The binder covers a surface of a bacterial CoA-binding domain-containing protein where a small hydrophobic patch lies among charged loops and helices. It is a 91-residue minibinder that meets this surface with two helices and an acidic tail.

Target: MLENPGDTVIREILAKSRRIAVVGLSSKPEKDSYRVASYMKEHGYEIIPVNPGISETLGEKAYPELRAIPYPVDIVNVFRRPEEVPQVIEAVLELNFQPVIWLQLGVVHLEAARKARAHGLTVVMDRCLMVEHRRLLGDNSR

Starting binder: QLTEEEKRRIKAIRKRLKRIELVLEYELKVLKRRIRRLEEKEKAGGATRRDRRLLRRLKRRRNRVIPIYEPAFYLRAKLRNYIDDDWDDDE

Folding the sequences together gives this model.
Amino acid sequence: MLENPGDTVIREILAKSRRIAVVGLSSKPEKDSYRVASYMKEHGYEIIPVNPGISETLGEKAYPELRAIPYPVDIVNVFRRPEEVPQVIEAVLELNFQPVIWLQLGVVHLEAARKARAHGLTVVMDRCLMVEHRRLLGDNSR
Amino acid sequence: QLTEEEKRRIKAIRKRLKRIELVLEYELKVLKRRIRRLEEKEKAGGATRRDRRLLRRLKRRRNRVIPIYEPAFYLRAKLRNYIDDDWDDDE
Repeated sequence: MLENPGDTVIREILAKSRRIAVVGLSSKPEKDSYRVASYMKEHGYEIIPVNPGISETLGEKAYPELRAIPYPVDIVNVFRRPEEVPQVIEAVLELNFQPVIWLQLGVVHLEAARKARAHGLTVVMDRCLMVEHRRLLGDNSR
Repeated sequence: QLTEEEKRRIKAIRKRLKRIELVLEYELKVLKRRIRRLEEKEKAGGATRRDRRLLRRLKRRRNRVIPIYEPAFYLRAKLRNYIDDDWDDDE
């Protein structure tokens, strides 16, 4: 049921991407969303927090929703309960650009992923940006 | 559908896994930094025999840590779906 892109495609996504919107990014350092986003920021990615409950995290301005971001992003990384994924995908489909949708470890919604893919979007499910980056790009000779 | 006792057991397992992950994650950060420094020194032609031995040891340690770290992280993440913990990312 997990039809993720292969390693070559995932490596290419990570190598080419610059801006990552992180939906559900916490301001609490002990949360997985913070740990993963912090890792990605340390490795040169621009992190755009999307969380209506905070104004800032990781030293970055937080936006209340995806459509409030005033520029395109390359990846929408989702740290939300699986049942909330359809609403995030609907928000992505309303954007004027086509980011990769990246659902974190433990976040799977097959129907929503199939819909996004039918509209031409790449969906990665049940994977961690930090783990994949370390695995595919993370040696010191990148 | 899970009893309160079963939820407490899962939360305890998740807490233990998170402690392991945090320790190993910090170690991987240190290893990456040290490996990078030695590789840069080697590329510049300045690496001693001792530097090259240390680089090999650090790479072996990294290769032993990753197979412990990743399954712990995967298991903890999957267990989240059986409890209503660690999803509070609003307010």

All structures and effects on binding here are computed predictions, not measurements.

## Candidate 1

Problem: Which way does N81->H, in helix 2, shift predicted affinity?

Solution: Neither way. Histidine loses asparagine's hydrogen bond to the backbone of target G106, suggesting that bond is dispensable. The starting design remains the current lead.

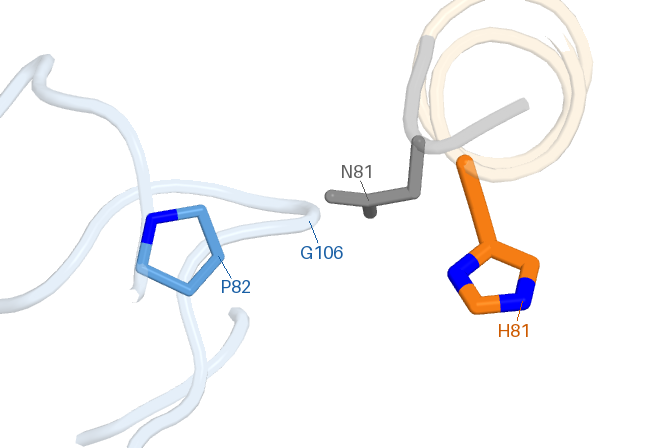
N81->H beside target P82 and G106, with the old side chain gray, the new one orange and target residues blue. The close-ups each come from a single predicted structure, whose polar contacts are dashed; the text goes by what most predictions agree on, which may be fewer bonds.

## Candidate 2

Problem: After E25->W, R36->L, R76->Y and E91->Y, does the binder bind more or less avidly?

Solution: Predicted binding looks unchanged, so the current lead stays. Positions 25 and 76 trade salt bridges with target R35 and D32 for packing. Binder L36 reaches target N140, and the tail's Y91 lies against target N51, P52 and R80. Added packing may offset the lost charge pairs.

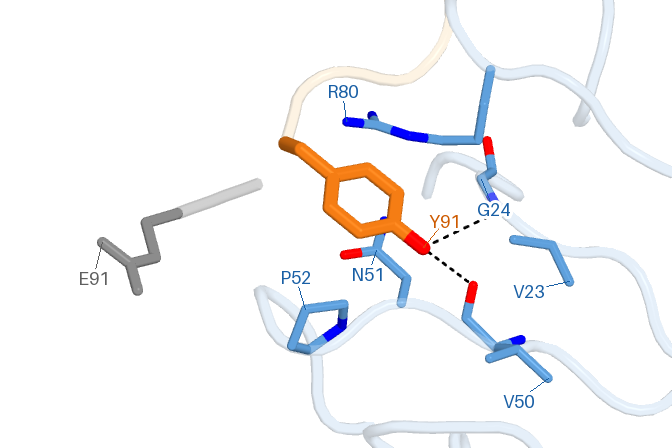
E91->Y near target N51, P52 and R80, with the old binder laid onto the new pose.

## Candidate 3

Problem: Is binding lower or higher after F73->T, R76->H and W87->Y?

Solution: Far lower, by prediction. In the current lead, F73 covers the hydrophobic patch, R76 pairs with target D32, and W87 rests on target R80, R81, P82 and V107. The variant cannot be placed reliably, so its contacts offer no explanation.

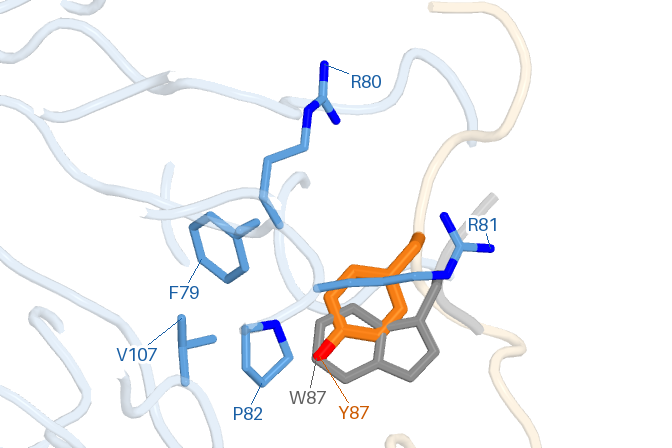
W87->Y with target R80, R81, P82 and V107.

## Candidate 4

Problem: Is the F73->Q variant a stronger binder?

Solution: No, it is expected to bind about as well, and is not kept. From helix 2, phenylalanine touches target L105, C128, M130 and V131, while glutamine retains only L105. A ring here appears less essential than its contacts suggest.

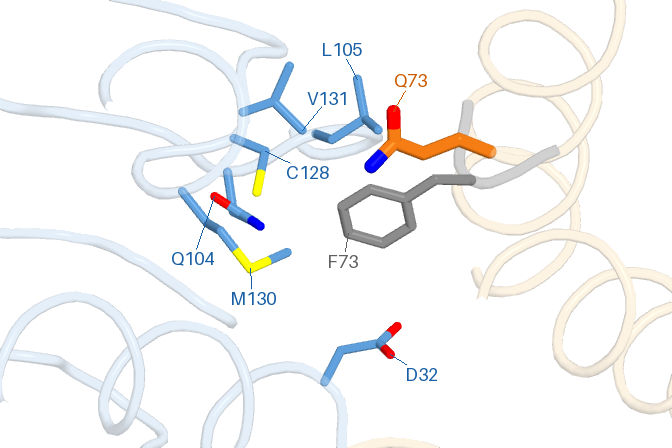
F73->Q with target L105, C128, M130 and V131.

## Candidate 5

Problem: In which direction do K32->L, Y74->F, R76->K and D86->E move affinity?

Solution: Neither; modelled affinity holds, as does the current lead. In helix 1, position 32 exchanges a hydrogen bond to target H43 for packing against target R134 and D139. The conservative substitutions at 74 and 76 preserve their contacts, while 86 loses its salt bridge to target K31.

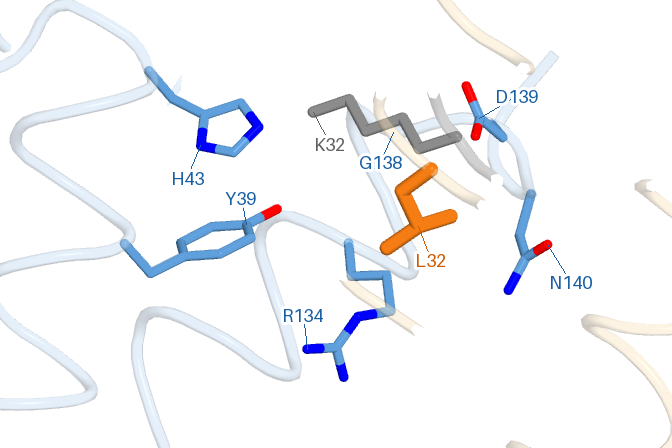
K32->L with target H43, R134 and D139.

## Candidate 6

Problem: Does K32->Y make the binder hold on more or less avidly?

Solution: Much more avidly, the prediction says, and this becomes the current lead. Tyrosine gives up the bond to target H43 and lies against target R134, G138 and D139. Leucine reaches this area in candidate 5 without a net gain, so a broad ring may suit the arginine and neighbouring loop better.

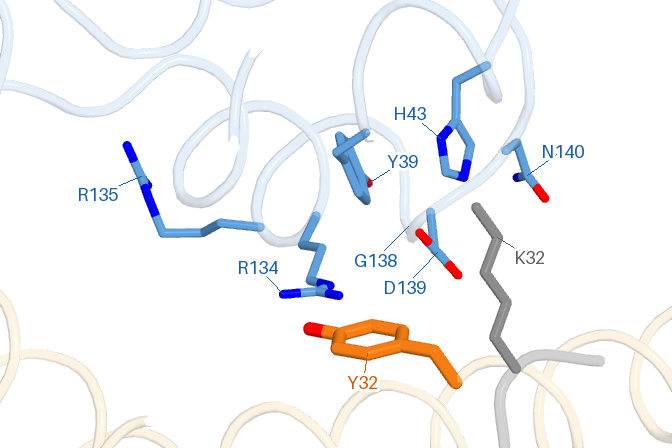
K32->Y with target H43, R134, G138 and D139.

## Candidate 7

Problem: Do K29->R, E39->K and I66->V leave binding lower or higher?

Solution: Predicted binding is higher, and all three carry forward. Position 39 in helix 1, previously without a lasting contact, now meets target D139, where a positive charge plausibly fits better than a negative one. Binder R62 also gains a salt bridge to that aspartate. Binder R29 only grazes the target and V66 has no stable partner, but no substitution is tested alone.

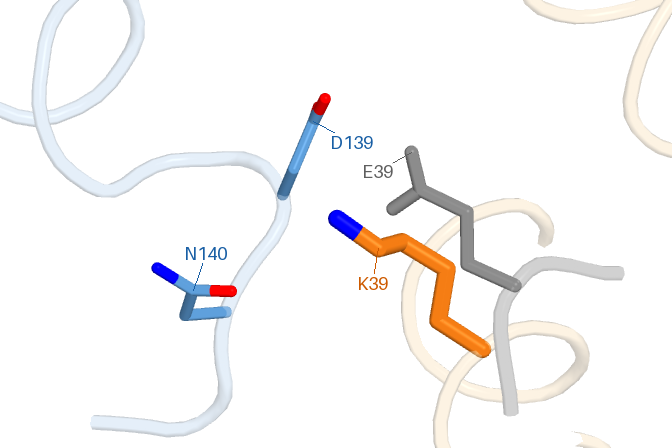
E39->K with target D139 and N140.

## Candidate 8

Problem: Is the variant with K18->R, E21->Y, E25->L and L28->F a stronger binder?

Solution: No, it is predicted to be much weaker. These helix 1 substitutions replace both glutamate salt bridges to target R35 with packing, while R18 keeps a positive charge nearby. Binder F28 moves from target R134 to Y39, and binder Y32 leaves target R134 and G138. Either disruption could contribute.

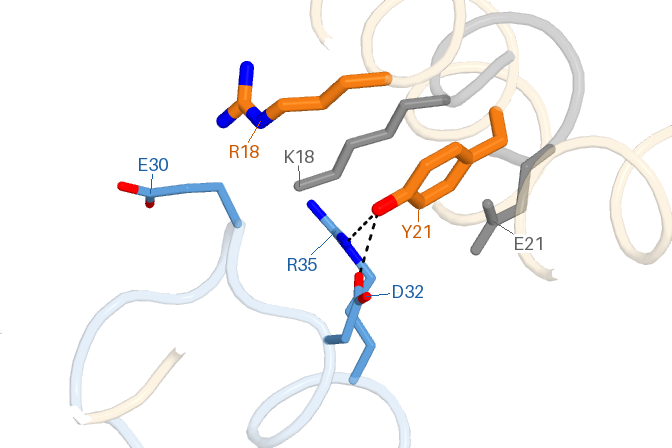
K18->R and E21->Y with target E30, D32 and R35.

## Candidate 9

Problem: Which way does E21->D shift affinity?

Solution: Downward; computed affinity drops. Aspartate keeps the charge but is one carbon shorter, and apparently cannot reach glutamate's salt-bridge partner, target R35. Its lower tendency to form helices may also matter.

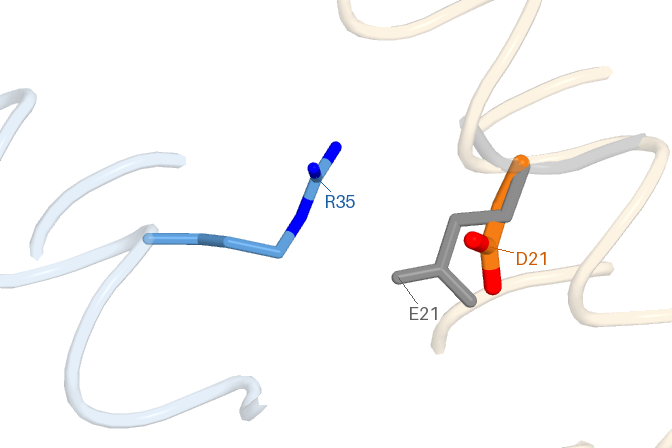
E21->D with target R35.

## Candidate 10

Problem: After Y32->R, K39->R and D84->G, is binding more or less avid?

Solution: Far less avid, as modelled. Position 32 abandons target R134 and G138 for E42 and H43, position 39 loses target D139, and 84 loses its salt bridge to target R81. Given candidate 6, the missing tyrosine is a likely contributor.

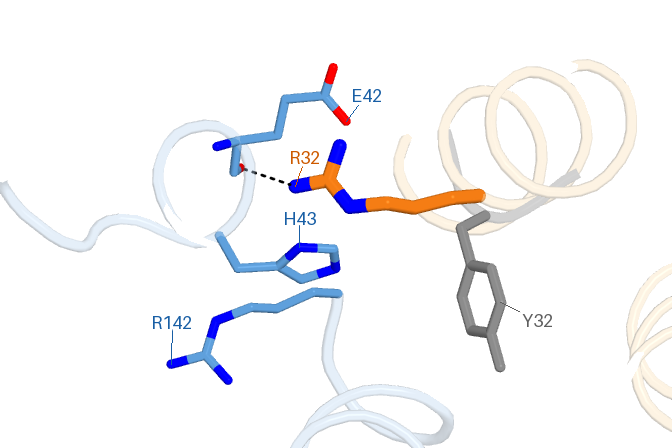
Y32->R near target E42 and H43, with the old binder laid onto the new pose.

## Candidate 11

Problem: Is binding lower or higher with Y32->Q, F73->M and A77->Y?

Solution: Lower, by prediction. Glutamine replaces the ring's packing with a hydrogen bond to the backbone of target G138, and methionine keeps only target V131. Binder Y77 adds hydrogen bonds to target D32 and Q104, but these seemingly fail to compensate.

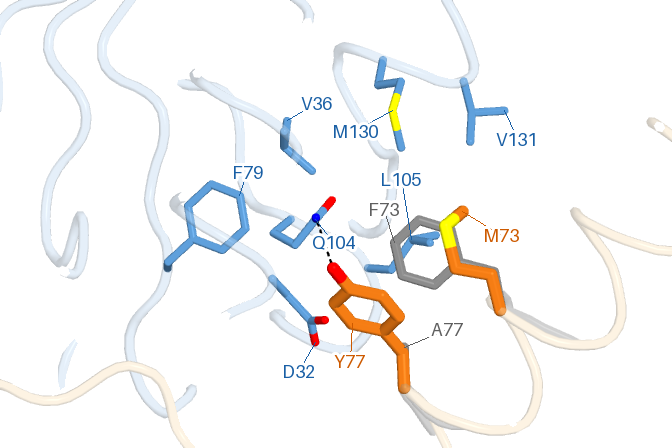
F73->M and A77->Y with target D32, Q104, L105 and V131.

## Candidate 12

Problem: Does Y69->D, in helix 2, make a stronger binder?

Solution: No, it is predicted to make a much weaker one. Tyrosine only brushes target R35, M130, V131 and R134, and aspartate just the last, so direct contacts explain little. Placing a charge beside the hydrophobic patch may be costly, or the ring may support the binder's own fold.

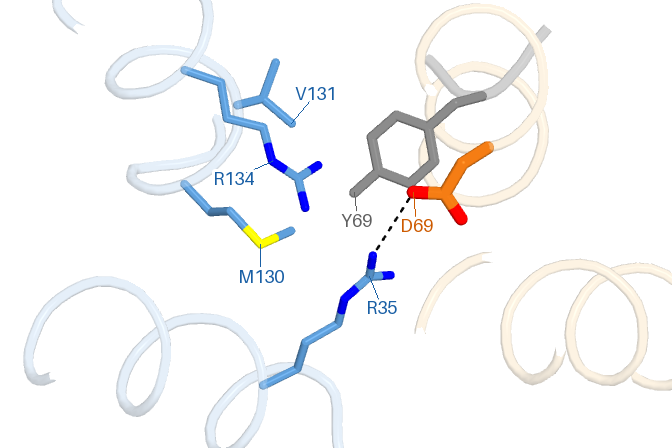
Y69->D with target R35, M130, V131 and R134.

## Candidate 13

Problem: In which direction do E21->I, Y74->R, D84->G and W87->Y shift affinity?

Solution: Upward; predicted affinity rises, making this the current lead. Position 74 trades packing on target L105 for a salt bridge and backbone hydrogen bond with target D126. In the tail, G84 binds target R81 through its backbone in place of a salt bridge, and Y87 keeps only that partner from tryptophan's set. Binder I21 gives up the bridge to target R35, so that pair is not indispensable. The new charge pairing may help, but credit belongs to the group.

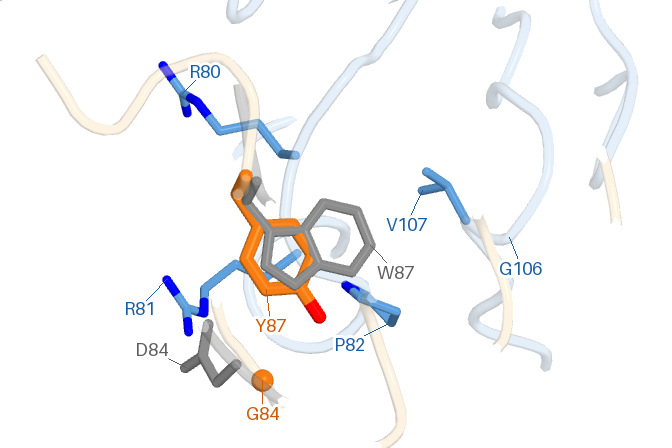
W87->Y and D84->G with target R80, R81 and P82.

## Candidate 14

Problem: With L28->M, R29->A, I35->F and E40->R in helix 1, does the binder bind more or less avidly?

Solution: Less avidly, the prediction suggests. The first three positions hardly reach the target before or after, while 40 loses its hydrogen bond to target S141. The binder shifts, and its K39 loses the salt bridge to target D139, so a looser hold on this loop may be responsible.

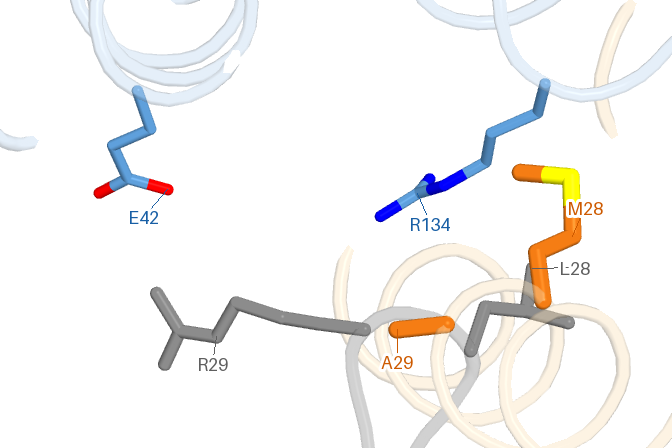
R29->A and L28->M with target E42 and R134.

## Candidate 15

Problem: Is binding lower or higher after K39->H?

Solution: Neither; it is computed to be essentially the same, and lysine stays. Histidine still rests against target D139, with a hydrogen bond to its backbone perhaps standing in for the salt bridge.

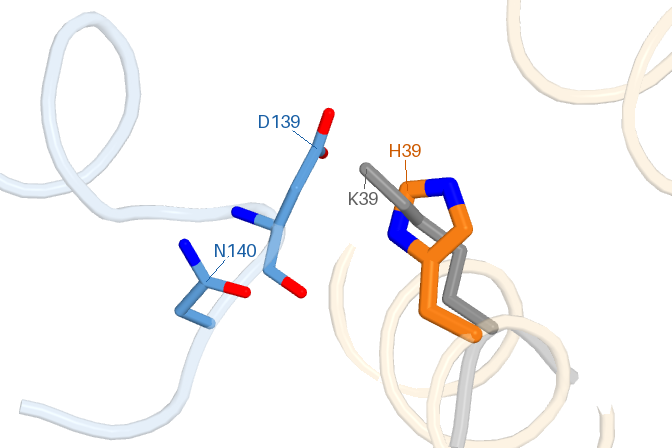
K39->H with target D139 and N140.

## Candidate 16

Problem: Is the variant with Y32->S, R36->N and N81->I a stronger binder?

Solution: No, it is expected to be far weaker. The binder shifts, and the shorter side chains at 32 and 36 leave target R134, G138 and N140 for D139, which binder K39 releases. Isoleucine at 81 touches target G106 without the hydrogen bond. Losing the tyrosine is again a plausible cause, though not an isolated one.

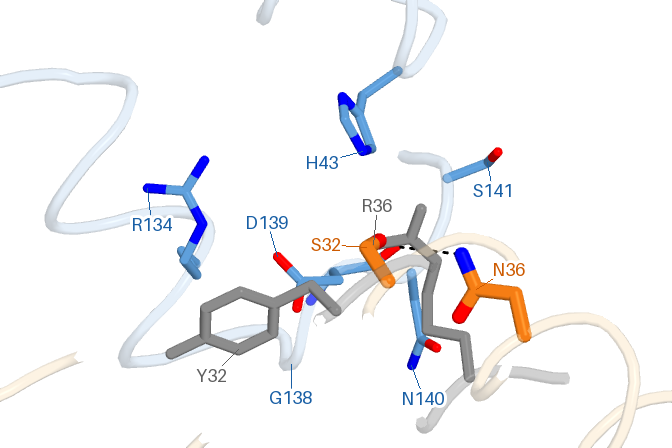
R36->N and Y32->S with target R134, G138, D139 and N140.

## What this target wants

The best design is candidate 13, which combines its own substitutions with those of candidates 6 and 7 and is predicted to bind far better than the start.

Final binder: QLTEEEKRRIKAIRKRLKRIILVLEYELRVLYRRIRRLKEKEKAGGATRRDRRLLRRLKRRRNRVVPIYEPAFRLRAKLRNYIGDDYDDDE

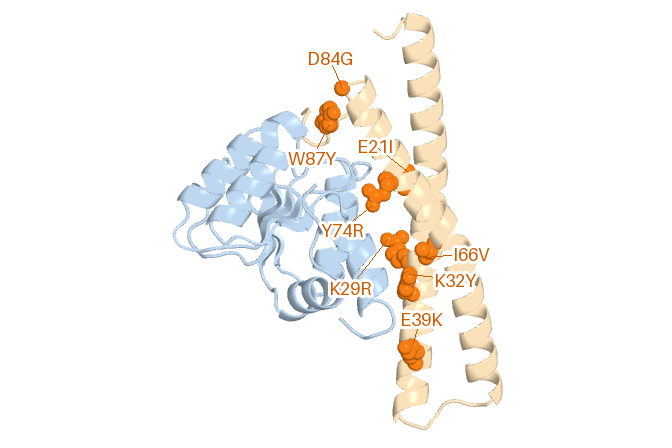
The final complex, with the target pale blue, the binder pale orange and side chains that differ from the start as orange spheres.

The predictions most clearly favor tyrosine at binder position 32, against target R134 and G138. With less certainty, since the substitutions come in groups, they favor lysine at 39 facing target D139 (histidine does about as well) and arginine at 74 facing target D126. The best design also keeps E25 paired with target R35, F73 and A77 on the hydrophobic patch, and an acidic tail beside target K31, R80 and R81, although glutamine is tolerated at 73 in the starting design.

The predictions disfavor aspartate at binder positions 21 and 69, along with combinations that replace Y32 or remove both salt bridges to target R35. They also favor leaving binder Y69 in place, however lightly it touches the target.